Changing a minibinder against a Streptomyces anti-sigma factor antagonist

The target is an anti-sigma factor antagonist from Streptomyces.

Target sequence: MPSARSEAYGNAYAYVVDGFTVIELHGEIDLVTAARAGPLLDAALTCPAPRVIVDLRPTAFFDCSALTLLCRSRRRALENDGRFALVCARPWHLRILRTAGLSTLLHPQATVEAVLGGGLLHPGA

Starting binder: MDPAIALLLAQVLAYAQRGKSGARREALKELWDRAEEEYKASSGSDEESQEAMEEIFELLERELN

Predicted structure:
């Protein structure tokens, strides 16, 4: 059978690689569609020491509700002794992050492979 | 730059991605009103914030047409 993603809710898709849950956000991410991604993020973030990557490469558009979602997801992961990484490579999306003052907080990486190859932004030694 | 003004500019940039639609136009109109309020509240603020407000108004004007 062809491979399928492990879960999908609206325009959010999840799969697992190297112990990380990768959440892809597809299409337009606004207040409504960000809320629809909530169950996938909740499932990934509720476990002990969650390892989560949010991947914005398939995202066509996002607004500030997506920025709120990202910041809250990062905080939840760290509060549970987990890890959070963001994949974001489109220049306009990176400009939004920089302008909002979030590049230092979110540390966007170009690819999932870069996150995995560089460690999960400070894995436990 | 004033954090409120920085966030307002980021919101304008976010909505500039969308094609011209009713939802986009409504969001940009709301941002225009907020920008006017921030400008009045920031009267006499530093040069960087004043330049950012000018950029916000220019971006909003372009995107509403």
């Amino acid at each position: 059978m062809p491979s399928a993603r492990s879960e999908a809710y609206g325009n959010a898709y999840a799969y697992v690689v190297d112990g990380f849950t990768v959440i892809e956000l597809h299409g337009e991410i606004d207040l409504v569609t960000a809320a629809r991604a909530g169950p996938l993020l909740d499932a990934a973030l509720t476990c002990p020491a969650p390892r989560v990557i949010v991947d914005l490469r398939p995202t066509a558009f996002f607004d500030c509700s997506a920025l709120t979602l990202l910041c809250r997801s990062r905080r939840r992961a760290l509060e549970n002794d987990g890890r959070f990484a963001l994949v974001c490579a489109r220049p306009w999306h990176l400009r939004i992050l920089r302008t909002a003052g979030l590049s230092t907080l979110l540390h966007p990486q170009a690819t999932v492979e870069a996150v995995l190859g560089g460690g999960l932004l400070h894995p436990g030694a | 730059m004033d954090p409120a003004i920085a966030l307002l500019l980021a919101q304008v940039l976010a909505y500039a991605q969308r094609g011209k639609s009713g939802a986009r136009r409504e969001a940009l109109k709301e941002l225009w009103d907020r920008a006017e309020e921030e400008y009045k509240a920031s009267s006499g603020s530093d040069e960087e914030s004043q330049e950012a407000m000018e950029e916000i108004f220019e971006l909003l004007e372009r995107e509403l047409n």

Every structure and binding effect here is a computer prediction, not a measurement.

Design 1. The binder takes Gln17Arg + Ala23Arg. Gln17, in helix 1, rests against target Phe61 and Trp92, while Ala23, in helix 2, has no lasting contact. Assuming the binder acquires both changes, the complex is predicted to be much more stable, so this becomes the running best. Arg17 touches Trp92 but not Phe61, and Arg23 makes no steady contact here. Binder Gln11 picks up target Asp63, binder Ala14 picks up target Phe61, and binder Leu9 loses target Thr99. Arginine may suit the tryptophan ring, but neither change can be credited alone.

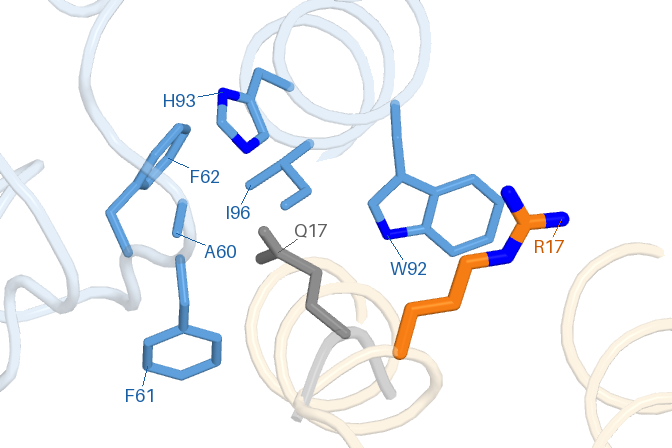
Gln17Arg near target Phe61, Trp92 and Ile96, with the old side chain gray, the new one orange and target residues blue. Each close-up shows one of several predicted models, with close polar atoms joined by dashes; some don't hold up in repeat predictions, and the text doesn't count them.

Design 2. Arg17Ile replaces the binder side chain lying against target Trp92. The variant looks, in prediction, like a far worse binder than the running best and is dropped. No reliable binding arrangement emerges. Short, branched isoleucine probably cannot reach along the ring as glutamine and arginine can, so hydrophobicity alone seems insufficient here.

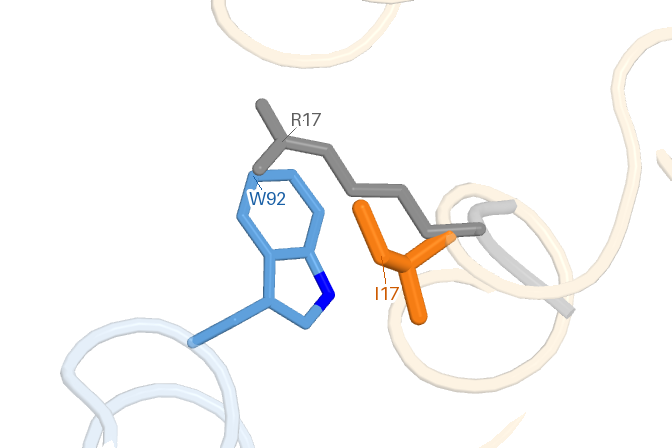
Arg17Ile beside target Trp92.

Design 3. In Ala6Ile + Arg18Tyr, binder Ala6 touches target Ala100, and Arg18, in the loop after helix 1, forms salt bridges with target Glu28 and Asp30 while leaning on Phe61. With these changes, the binder is expected to grip far worse, and the running best stands. Its placement becomes uncertain. Tyrosine has no positive charge for the acidic pair, and isoleucine may crowd a close fit; either could be responsible.

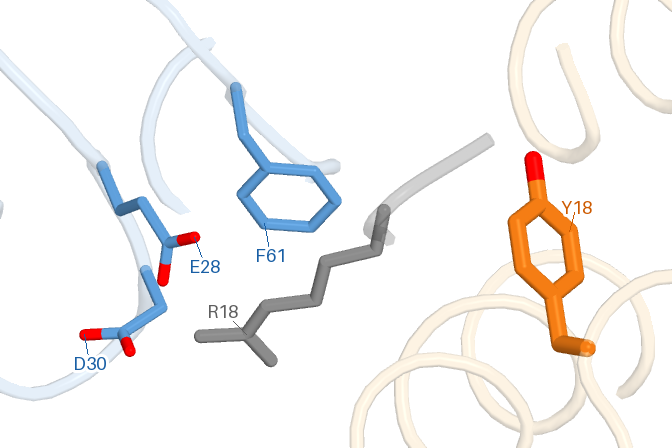
Arg18Tyr overlaid on the earlier pose, with target Glu28, Asp30 and Phe61.

Design 4. The changes are Leu7Met + Gln11Asn + Trp32Arg + Glu63Leu. Binder Leu7 touches target Cys64, and Gln11 touches target Asp63 and Cys64, hydrogen bonding to the latter's backbone. Binder Trp32 and Glu63 have no regular target contact. Assuming all four are made, the modelled complex is more stable, and this is the new running best. Met7 reaches target Leu67 as well as Cys64, while Asn11 keeps the hydrogen bond but leaves Asp63. Positions 32 and 63 still make no steady contact. Binder Leu9 regains target Thr99, though binder Leu13 loses a backbone hydrogen bond to target Trp92 and binder Glu55 its salt bridge with target Arg95. Flexible methionine covering more hydrophobic surface is a plausible cause, but it is not tested alone.

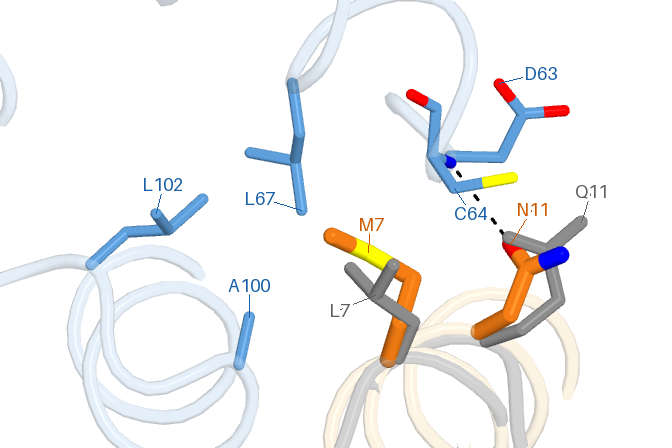
Leu7Met and Gln11Asn near target Asp63, Cys64 and Leu67.

Design 5. Ala6Leu + Leu9Ile + Arg17Tyr + Arg18Ala alters the binder's contacts with target Ala100, Thr99, Trp92 and the Glu28/Asp30/Phe61 patch, respectively. The variant looks like a far worse binder by prediction and is set aside. The model cannot dock it with confidence. As in design 3, position 6 grows and position 18 loses its charge, which may be enough, though the other changes could contribute.

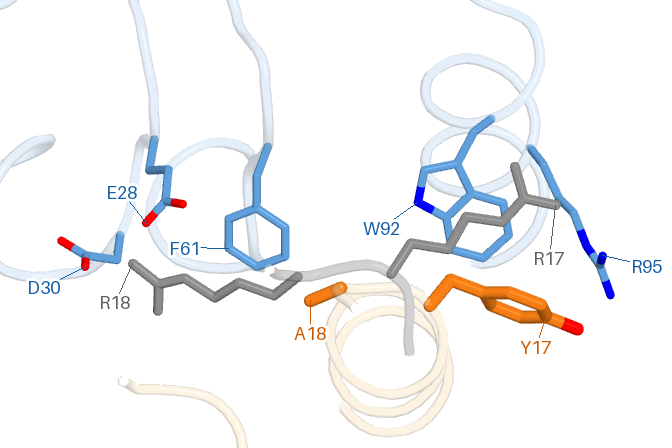
Arg18Ala and Arg17Tyr with target Glu28, Asp30, Phe61 and Trp92.

Design 6. Leu31Met changes a binder residue in helix 2 that has no persistent target contact. With it, the binder is predicted to grip better, and it becomes the running best. Met31 makes no steady contact either, so the contacts do not explain the gain. An effect on the binder's own packing is possible.

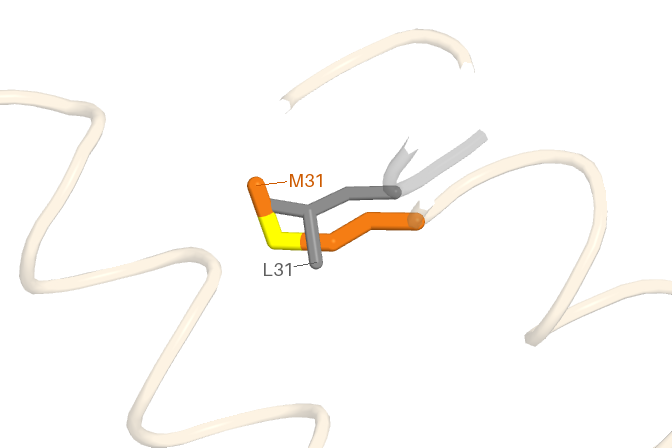
Leu31Met, with no target residue close enough to draw.

Design 7. Next is Ala10Leu + Leu13Glu + Tyr15Trp + Arg23Tyr. In the running best, binder Ala10 touches target Thr99 and Ala100, and Leu13 touches target Trp92 and Thr99. Binder Tyr15 lies against target Phe61 and Asp63, hydrogen bonding to Asp63, and Arg23 now forms a salt bridge with target Asp30. Assuming these changes, the computed complex is far less stable, so none is kept. No dependable pose is found. Possible causes include crowding at position 10, a charge on a largely nonpolar patch at 13, and lost polar contacts at 15 and 23.

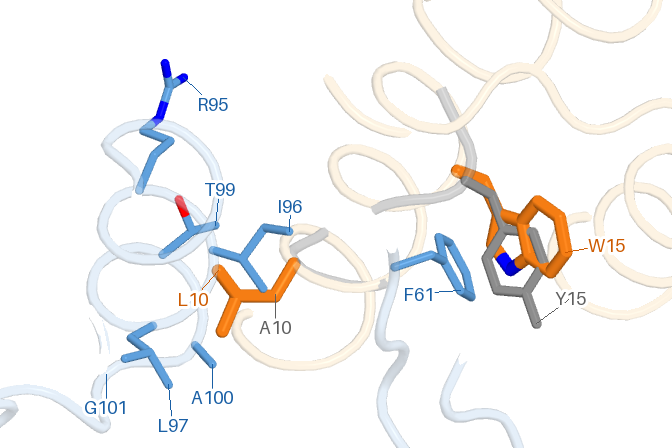
Ala10Leu and Tyr15Trp overlaid on the earlier pose, near target Phe61, Ile96, Thr99 and Ala100.

Design 8. In Leu9Met + Ala10Gly + Tyr15Phe + Arg18Leu, binder Leu9 and Ala10 share target Thr99, with Ala10 also touching Ala100. Binder Tyr15 and Arg18 flank target Phe61 and bond to the nearby acids. The variant looks like a much weaker predicted binder than the running best and is discarded. Its position on the target is unresolved. Phenylalanine lacks the hydroxyl for Asp63, leucine cannot form salt bridges, and glycine tends to loosen helices, so several losses may add up.

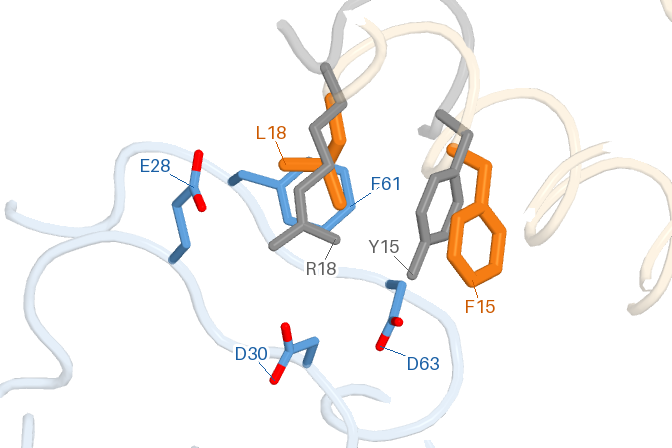
Tyr15Phe and Arg18Leu overlaid on the earlier pose, with target Glu28, Asp30, Phe61 and Asp63.

Design 9. Lys29Glu + Glu37Arg reverses two charges in binder helix 2, neither in regular contact with the target. With both, the binder is expected to grip about the same, and the running best is unchanged. The new side chains also stay off the interface, which probably explains the indifference.

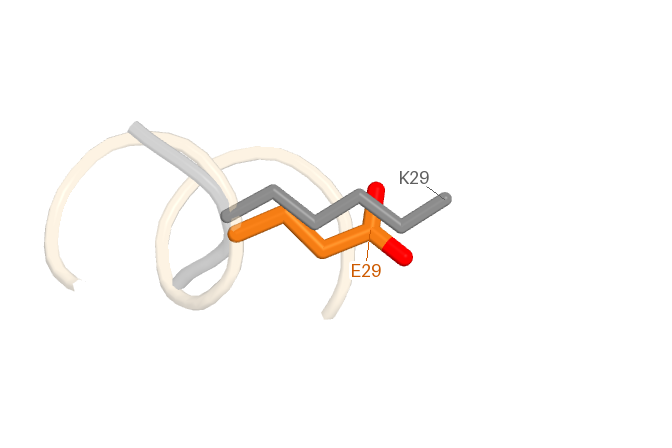
Lys29Glu, with no target residue within drawing range.

Design 10. Lys29Glu is now made alone, at the same non-contacting binder position. Assuming only this change, the complex is predicted to be about as stable as before, and it is not adopted. Glu29 finds no target partner, and the result suggests design 9 was not hiding two opposing effects.

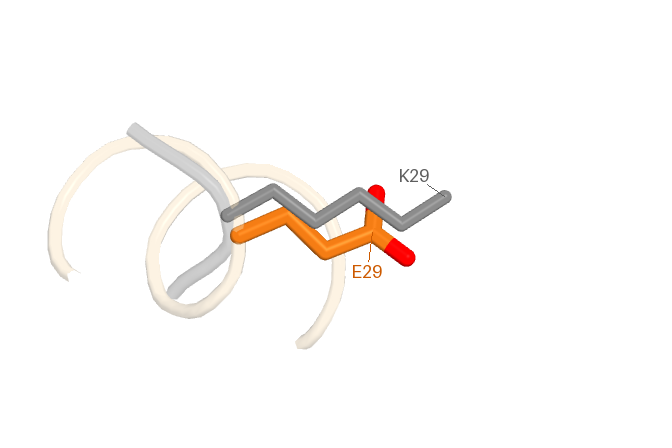
Lys29Glu alone, with no target residue nearby.

Design 11. Gln50Glu adds a negative charge in binder helix 3, where glutamine has no lasting target contact. In the model, this variant looks like neither a better nor a worse binder, so the running best stays. Glu50 likewise engages nothing on the target, so its charge presumably matters little.

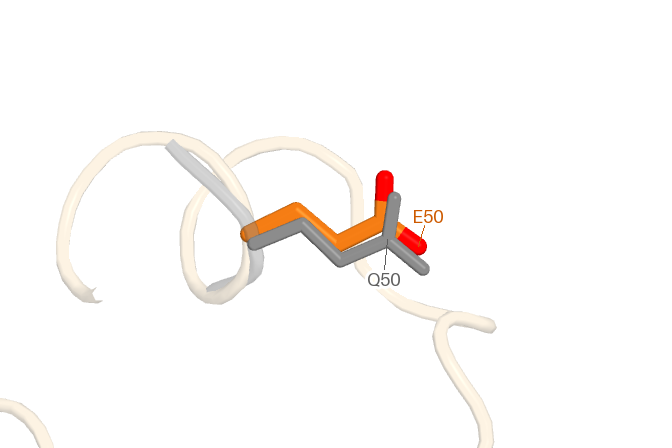
Gln50Glu, with no target residue near enough to show.

Design 12. The set is Leu13Phe + Ala14Val + Tyr15Lys + Arg18Met. Binder Leu13 sits on target Trp92 and Thr99, and Ala14 just grazes target Phe61, Phe62, Asp63, Trp92 and Ile96. Binder Tyr15 bonds to target Asp63, and Arg18 to Glu28 and Asp30. With these changes, the predicted grip is far worse, and they are left behind. No convincing complex forms. Ala14's light contacts may mark a tight space that valine overfills, but the other changes also disturb packing and remove Arg18's salt bridges.

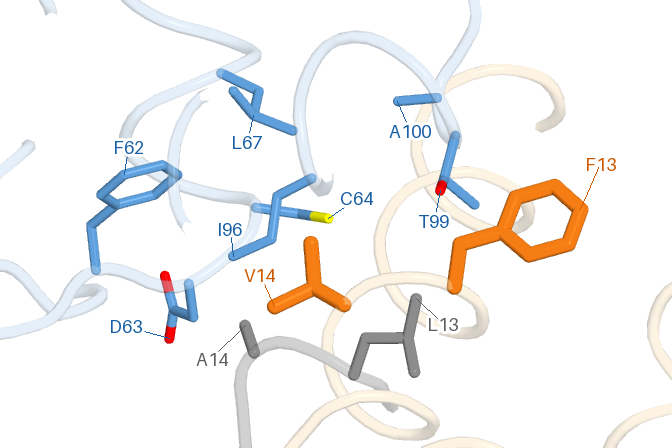
Ala14Val and Leu13Phe among target Phe62, Asp63, Ile96 and Thr99.

Design 13. Asn11Tyr + Tyr15Val replaces two binder hydrogen bonders: Asn11 to the backbone of target Cys64, and Tyr15 to target Asp63, beside Phe61. Assuming both, the complex is expected to be far less stable, and the running best holds. The binder cannot be placed reliably. Tyrosine may be too bulky for a site that takes asparagine or glutamine, while valine offers neither ring nor hydroxyl.

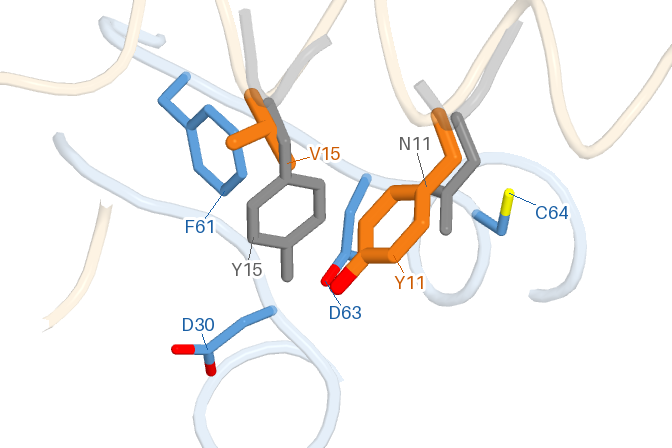
Asn11Tyr and Tyr15Val near target Phe61, Asp63 and Cys64.

Design 14. Asp33Glu lengthens an acidic side chain in binder helix 2 that has no steady target partner. The variant looks about equal to the running best in predicted binding and is not carried forward. Glu33 keeps the charge and gains no contact, so little effect seems reasonable.

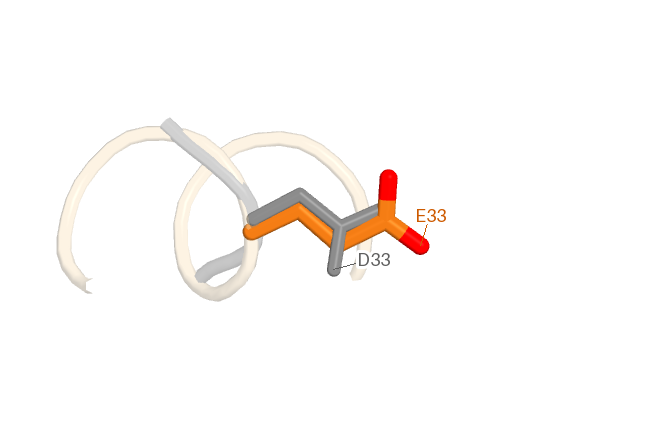
Asp33Glu, with no target residue close by.

Design 15. Ala6Leu + Leu13Thr + Tyr15Trp + Arg23Glu changes the binder residues contacting target Ala100, Trp92/Thr99, Phe61/Asp63 and Asp30, respectively. With them, the binder is modelled to grip far worse, and none is retained. The docking is again uncertain. Glu23 could repel Asp30 and threonine offers less nonpolar surface than leucine, though the larger residues at 6 and 15 may matter too.

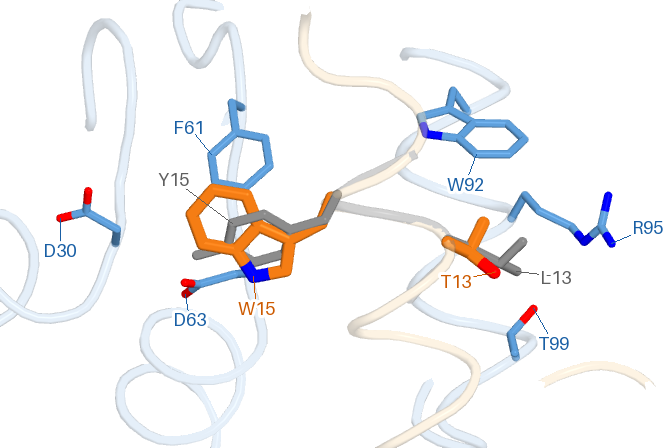
Tyr15Trp and Leu13Thr overlaid on the earlier pose, with target Phe61, Asp63, Trp92 and Thr99.

Design 16. In Asn11Trp + Tyr15Lys + Arg17Ile + Arg23Ala, the original binder residues contact target Cys64, Phe61/Asp63, Trp92 and Asp30, in that order. Assuming all four changes, the predicted complex is far less stable, and the running best remains. There is no trustworthy pose to inspect. Arg17Ile caused a large predicted loss alone in design 2, so it may suffice here, leaving the others hard to judge.

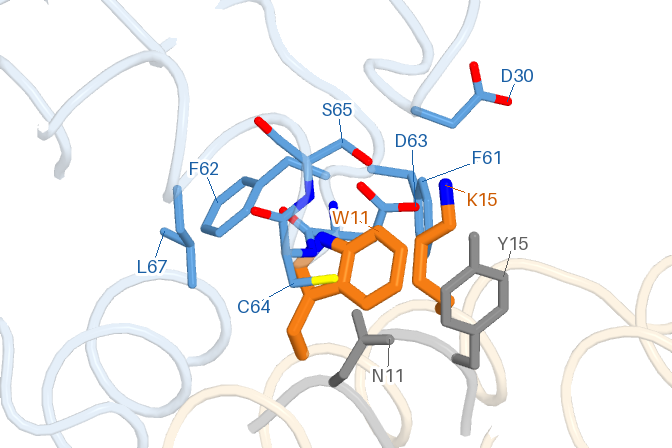
Asn11Trp and Tyr15Lys overlaid on the earlier pose, near target Phe61, Asp63 and Cys64.

The overall best is design 6, carrying Leu7Met + Gln11Asn + Gln17Arg + Ala23Arg + Leu31Met + Trp32Arg + Glu63Leu. It is predicted to bind far better than the start, with a confidently modelled interface.

Final binder: MDPAIAMLLANVLAYARRGKSGRRREALKEMRDRAEEEYKASSGSDEESQEAMEEIFELLERLLN

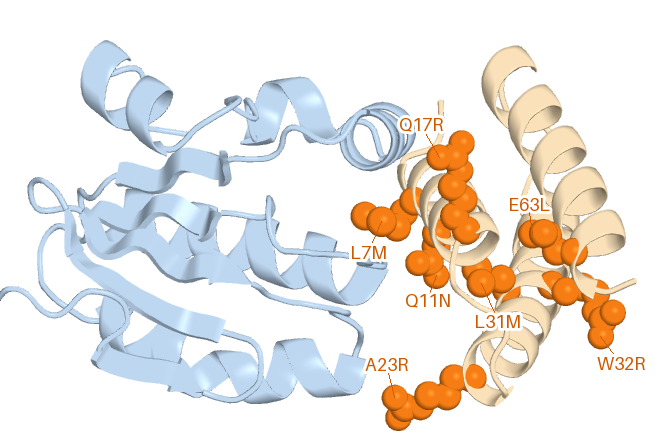
The final complex, with the target pale blue, the binder pale orange and side chains that differ from the start as orange spheres.

The predictions favor an interface carried by binder helix 1 and the residues just after it. Against target Trp92, Thr99 and Ala100, they favor small alanines at binder positions 6 and 10, leucines at 9 and 13, and a long arginine at 17, with alanine kept at 14. Around target Cys64, they favor methionine at 7, which reaches Leu67, and an amide at 11 for the backbone hydrogen bond. Binder Tyr15 supplies a ring for target Phe61 and a hydroxyl for Asp63, while binder Arg18 pairs with target Glu28 and Asp30, and binder Arg23 with Asp30. Away from the interface, Met31 is favored for unclear reasons, and the changes tried at 29, 33, 37 and 50 make little difference.

The clearest thing to avoid is isoleucine at 17. The predictions also disfavor enlarging the interface alanines, putting large aromatics at 11, replacing Leu13 or Tyr15, and removing the positive charges at 18 and 23, although those changes were only tried in combinations.